The target is a transcription elongation factor from Bacteroidota, or possibly a single domain of that protein. Its site is a mostly helical surface on which nonpolar side chains lie among charged ones, many of them acidic, with a loop at one edge.

Target sequence: MDKLKLKDTLIALEKHHIDEAEMKYDDFLLGNLLDKTDVIDDDDQSHHRQSIEISDQLEEQAHVHLEHFKTIQNISFTAKTVVEPGAVVSVNGRCMVIAVSKPVFTIDGRKFIGISTNAPIYKELAGKKAGESFVFNGNNFKIETVY

The starting design, an 88-residue minibinder: NIFKLLEEAKELLEKAIEAAEEAKDEGLDAEKLDRLPDLFSEILRKALQIINALKTDPDISDEERAYVAEELKEVIEESSEVRRKAYQ

In silico complex, binder last:
Amino acid sequence: MDKLKLKDTLIALEKHHIDEAEMKYDDFLLGNLLDKTDVIDDDDQSHHRQSIEISDQLEEQAHVHLEHFKTIQNISFTAKTVVEPGAVVSVNGRCMVIAVSKPVFTIDGRKFIGISTNAPIYKELAGKKAGESFVFNGNNFKIETVY
Amino acid sequence: NIFKLLEEAKELLEKAIEAAEEAKDEGLDAEKLDRLPDLFSEILRKALQIINALKTDPDISDEERAYVAEELKEVIEESSEVRRKAYQ
Repeated sequence: MDKLKLKDTLIALEKHHIDEAEMKYDDFLLGNLLDKTDVIDDDDQSHHRQSIEISDQLEEQAHVHLEHFKTIQNISFTAKTVVEPGAVVSVNGRCMVIAVSKPVFTIDGRKFIGISTNAPIYKELAGKKAGESFVFNGNNFKIETVY
Repeated sequence: NIFKLLEEAKELLEKAIEAAEEAKDEGLDAEKLDRLPDLFSEILRKALQIINALKTDPDISDEERAYVAEELKEVIEESSEVRRKAYQ
């Protein structure tokens, strides 16, 4: 597996999510601006407050993905023999990249998930090597590969 | 007043354009990524203030309302394009 392709894919996913969040917000703003109803009443003020809350939620989503982007940029994705940021860890035929929390994604037909260093499973994985075992949620697992 | 808010939004957009050009020329790093989101958030909050004023201020004429709405539309659209390019 080309580890540069992995890093580039993670970055592209974060940029895509940032762009999506900002597009929804821009559409929301333009929709509010172009609303041709000029009547001002209590319902309009309530909708404006809801609009601010929705805007804050969208801004927070974009912030999360920007923080992920920064984290990924600062990780070395060189080949690894120890579970640490930038490593890919295989357990039961499933690949986990140690970087940021990310639902399943596919590169060249292989499925990966993103695991942040704050994830509970990482506490059991950190510092281990291929062939070592760990326990998570009462189940015993063996690390198949680290790269 | 609403015209002052509009000018402030335009100034923030100019700063965001400058910051995005610097990020593009020098590459993205953590400091530039922090500054850009803050600028876009300020534009966002200013745009919401202007939209609320357009709907609630009884002293704004129909002509002034149309002018500010069109100018703000352009700011929002350009801000969106600057954000999109900055993250490529």

All structures and outcomes described here were computed, and no experiment stands behind any of them.

The starting design met the target with its second and third helices. Binder L44, L48, I51, A69, L72 and I76 covered a nonpolar patch formed by target Y25, L29, L30 and L33, while binder L33, P37 and Y87 lay against another around target I18, L66 and F69. Salt bridges joined binder D34 to target K70, binder R45 to target E59, and binder R83 to target E22 and D26. Each variant was made from the running best, initially this design, and compared with it.

The mutation D57->V, in a binder loop, left predicted binding about the same. The aspartate had only grazed target I40, and the valine found no lasting partner. Neighbouring binder T56 also lost its contact with I40, apparently at little cost. The mutation was not kept.

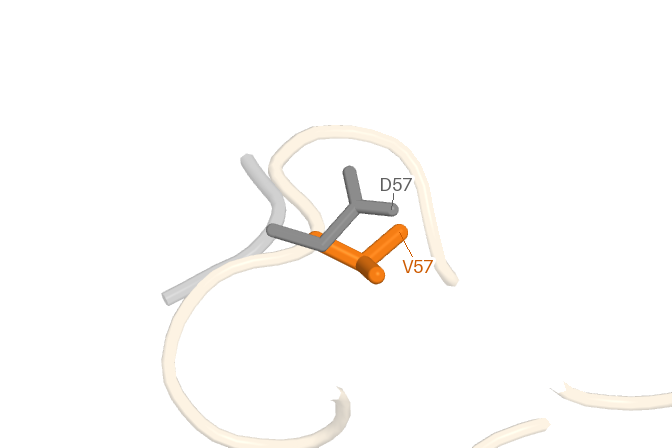
D57->V, with the old side chain in gray and the new one in orange; target residues, blue in the close-ups, are too distant to appear here. Throughout, dashed lines are the polar contacts of just the one model drawn; some don't hold up in repeat predictions, and the text doesn't count them.

With R83->E, in the third helix, the design was predicted to bind worse. The arginine had rested on target E22 and formed salt bridges with E22 and D26, whereas the variant could not be placed on the target with confidence. A glutamate would face those acids with a like charge, so repulsion probably replaced attraction.

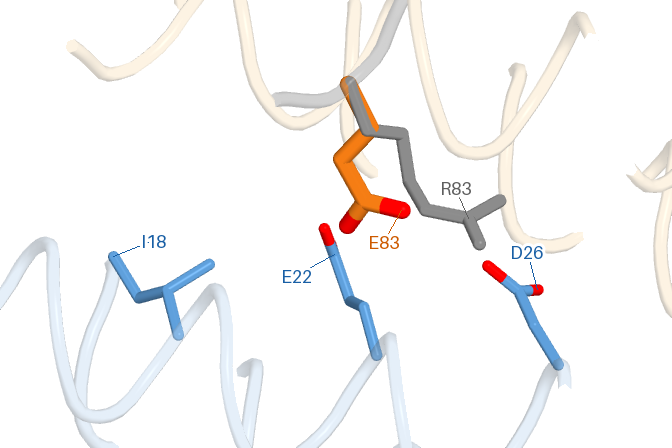
R83->E beside target I18, E22 and D26, with the variant overlaid on the earlier design's pose.

E77->L, on the same helix, made no appreciable difference to the score. Glutamate and leucine alike merely brushed target L30. The position seemed too peripheral for a nonpolar side chain to bury useful surface, and the starting design remained the running best.

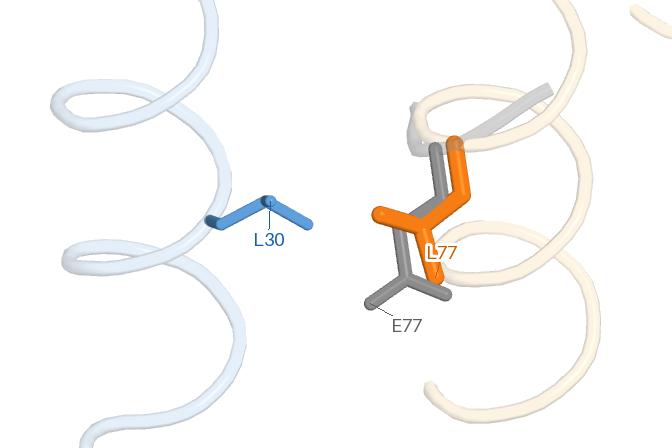
E77->L near target L30.

The I76->V variant was a poorer predicted binder. In the third helix, the isoleucine had packed against target L29 and L30; with valine, no reliable binding arrangement emerged. Valine keeps the branched shape but is one carbon smaller, which suggested that these leucines needed the full reach of isoleucine.

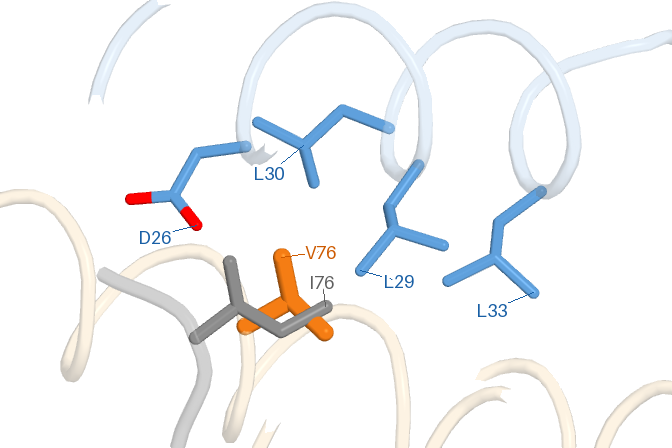
I76->V among target D26, L29, L30 and L33.

One helical turn along, S80->I brought a predicted loss. The serine had made a hydrogen bond to target D26, and the variant's placement was uncertain. Isoleucine has no hydroxyl to offer, and its bulk may have crowded a carboxylate that prefers water or a polar partner.

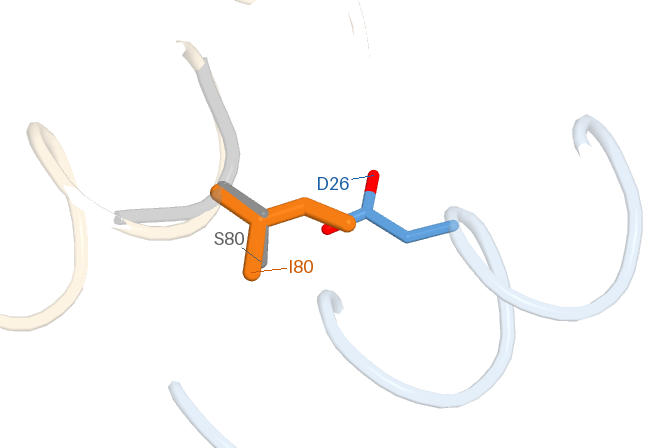
S80->I and target D26, with the variant superimposed on the earlier design's pose.

I76->W was expected to hurt binding. The isoleucine's fit against target L29 and L30 gave way to a complex with no dependable pose. An indole ring may simply have been too large for the space. Taken with the valine result, this implied that size and shape mattered here as well as hydrophobicity.

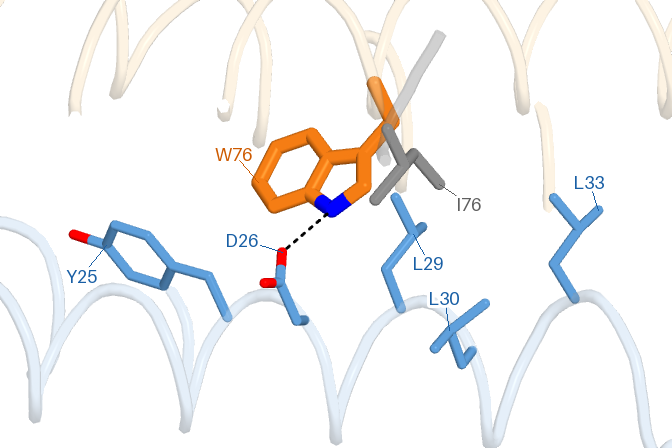
I76->W with target Y25, D26, L29, L30 and L33.

The variant carrying N52->M, in the second helix, was predicted to bind better. Asparagine had both touched target H48 and hydrogen-bonded to it; methionine kept only the packing. An exposed hydrogen bond is often worth little because water competes for it, and a flexible nonpolar side chain may have suited the histidine ring better. This variant became the running best.

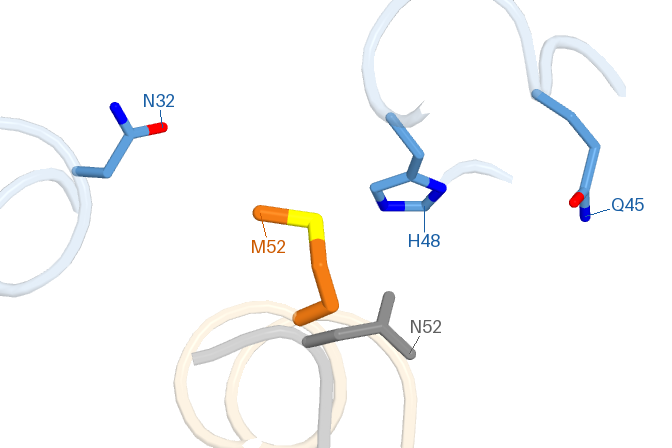
N52->M alongside target N32, Q45 and H48.

At the binder's amino terminus, N1->G was neutral by the score. Neither residue held a persistent contact with the target, so the interface had little to gain or lose. The asparagine stayed.

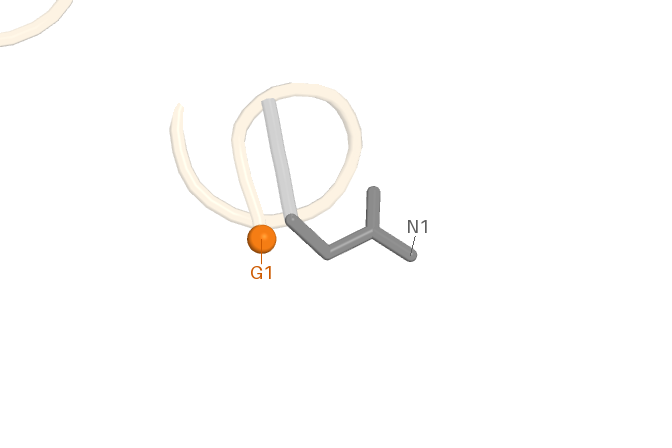
N1->G, with no target residue near enough to be drawn.

Y87->N, near the end of the third helix, produced neither a predicted gain nor a loss. The tyrosine had lain against target I18, E22 and L66, while asparagine only skimmed K15, I18, D19 and E22. The contacts did not explain why giving up that packing cost so little. Tyrosine was retained.

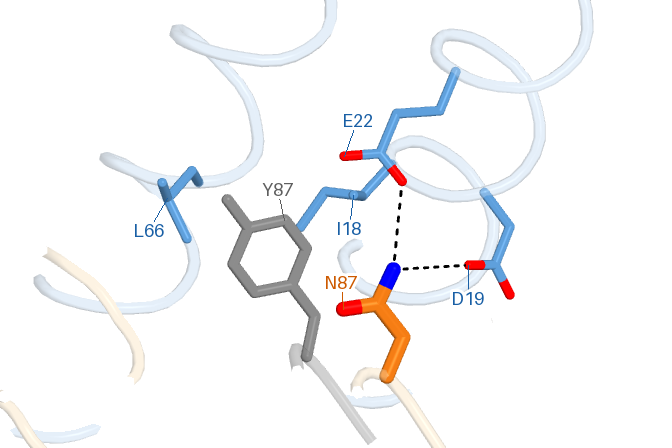
Y87->N with target I18, D19, E22 and L66.

In the second helix, P37->F gave a large predicted gain. Proline had reached only target L66, but phenylalanine spread across A62, H63 and L66. The ring probably filled space that had been left open, and removing a proline may also have favored the helix. Nearby contacts shifted as well: binder L33 exchanged target K70 for L66, binder A30 took up K70, and binder R83 added a salt bridge to target D19. Binder S41 lost its hydrogen bond to target E59, and binder Y87 left target L66. The mutation was carried forward with N52->M.

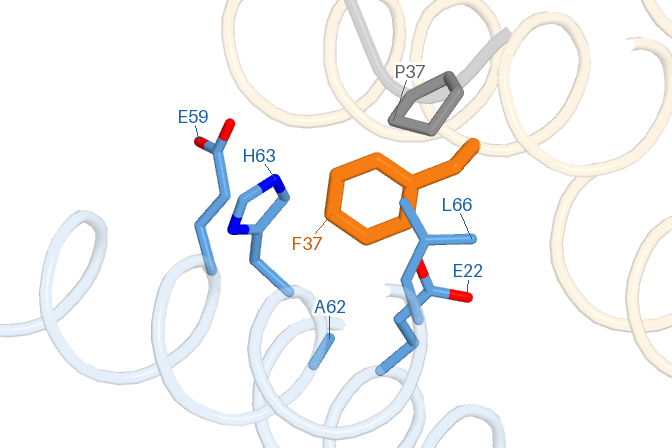
P37->F facing target E22, E59, A62, H63 and L66.

The L44->I variant, altered in the middle of the second helix, was inferior by the score. Both isomers packed against target Y25 and L29. Elsewhere, binder L48 lost touch with target S51, and binder D34 gained packing against target K70. Branching closer to the backbone may have disturbed the seating of the helix, though the contacts gave no clear cause.

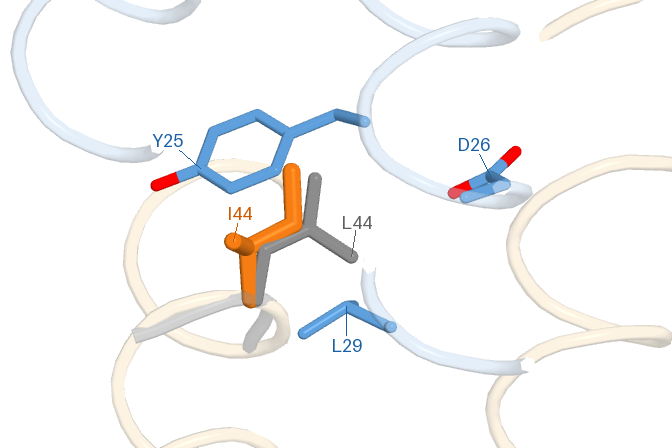
L44->I next to target Y25, D26 and L29.

Predicted binding held steady with K55->N, toward the end of the second helix. Lysine had made glancing contact with target N32 and I40, and asparagine did so with I40 alone. Binder D34 replaced binder A30 in packing against target K70. Neither side chain at position 55 engaged the target firmly, and the running best was unchanged.

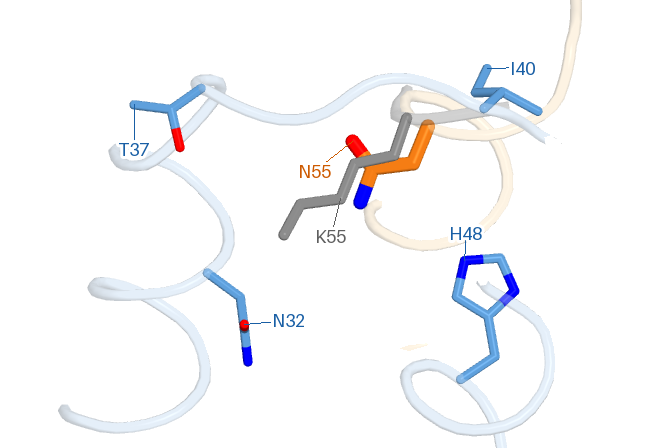
K55->N near target N32, T37, I40 and H48.

K55->Q yielded a better predicted binder. Where lysine had hardly met target N32 and I40, glutamine packed against I40 and hydrogen-bonded to H48 and the backbone of K36. Its own backbone also bonded to that of target I40, and binder D34 gained packing against target K70. Glutamine is one methylene longer than asparagine, which plausibly brought its amide within reach of partners that the shorter amide missed and lysine did not suit. The mutation joined the running best.

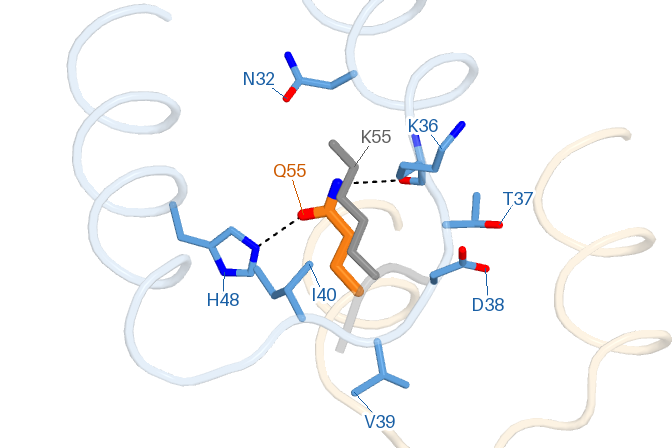
K55->Q amid target N32, K36, T37, D38, V39, I40 and H48.

Early in the binder's second helix, L33->M was expected to help. Leucine had contacted target L66 and F69; methionine kept both and extended to I18, probably because its unbranched chain could reach farther across the patch. The backbone of binder L28 also gained a hydrogen bond to target Q73, and binder Y87 settled against target K15. This variant became the running best.

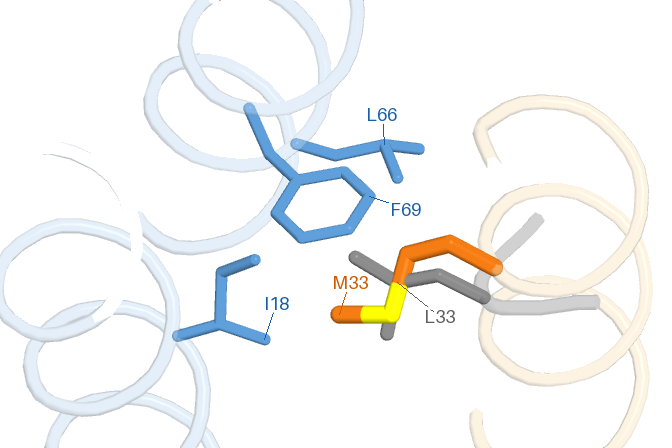
Binder L33->M with target I18, L66 and F69.

I76->T resulted in a predicted loss. In the running best, the isoleucine lay against target D26 and L30, but threonine kept no stable contact, and binder L72 came away from target L33. Being shorter and more polar, threonine presumably covered this largely nonpolar surface poorly.

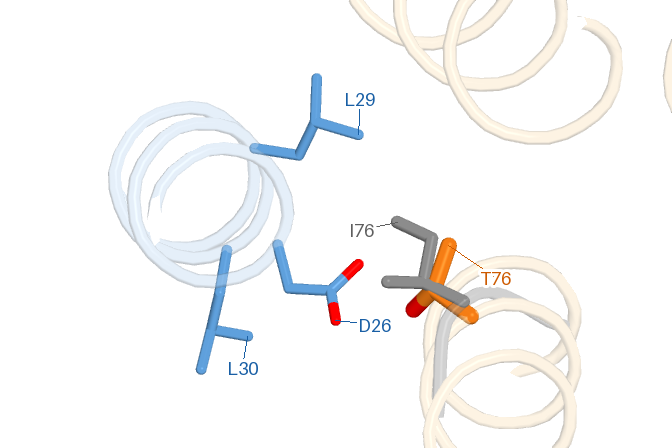
I76->T beside target D26, L29 and L30.

The K73->E variant, changed in the third helix, was predicted to bind worse. Lysine had leaned on target L30. The variant adopted a different pose, in which the glutamate touched target L66, formed a salt bridge with K70 and sat near the like-charged E67. That salt bridge therefore belonged to a rearranged complex and was no addition to the existing interface. Losing lysine's long aliphatic stem, or adding negative charge near an acidic surface, may have disfavored the earlier pose.

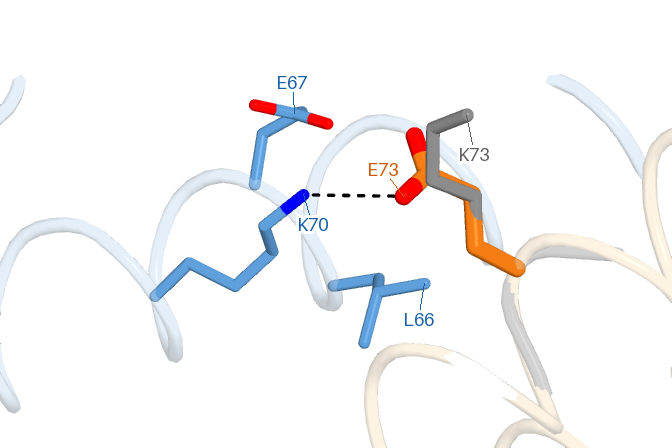
K73->E with target L66, E67 and K70, the old binder overlaid on the new pose.

F37->L made the design a poorer predicted binder. Phenylalanine had covered target E22, A62, H63 and L66; leucine kept the others but lost H63, and binder Y87 no longer rested on target K15. Since leucine also suits a helix, the earlier gain at this position probably owed something to the aromatic ring itself, beyond the removal of proline.

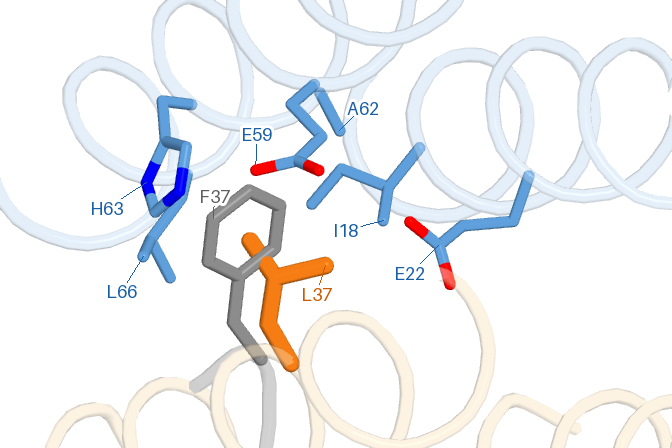
F37->L among target I18, E22, E59, A62, H63 and L66.

The best design overall was L33->M + P37->F + N52->M + K55->Q. It was predicted to bind far better than the starting design, and its interface was modelled with confidence.

Final sequence: NIFKLLEEAKELLEKAIEAAEEAKDEGLDAEKMDRLFDLFSEILRKALQIIMALQTDPDISDEERAYVAEELKEVIEESSEVRRKAYQ

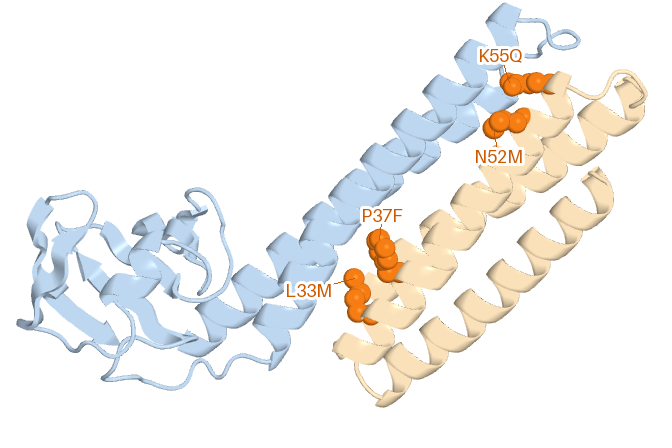
The whole final complex, with the target in pale blue, the binder in pale orange and the side chains that differ from the start as orange spheres.

For this target, the predictions favored close coverage of both nonpolar patches. One was best served by an aromatic ring at binder position 37, spanning target A62, H63 and L66, and a long, flexible methionine at binder position 33, reaching target I18, L66 and F69. The other, around target L29 and L30, preferred leucine at binder position 44 and isoleucine at 76, with binder L48, I51, A69, L72 and K73 packed alongside. Near target H48 and the loop bearing I40, the favored binder residues were methionine at 52 and glutamine at 55. The target's acidic D19, E22 and D26 were matched by binder R83, with the small hydrogen-bond donor S80 also serving D26.

The predictions disfavored glutamate in place of binder K73 or R83, a bulky nonpolar residue at 80, isoleucine at 44, proline or leucine at 37, and each smaller, larger or more polar replacement tried at 76. Mutations at the outlying binder positions 1, 57 and 77 offered no predicted benefit, and position 87 tolerated asparagine when it was tested.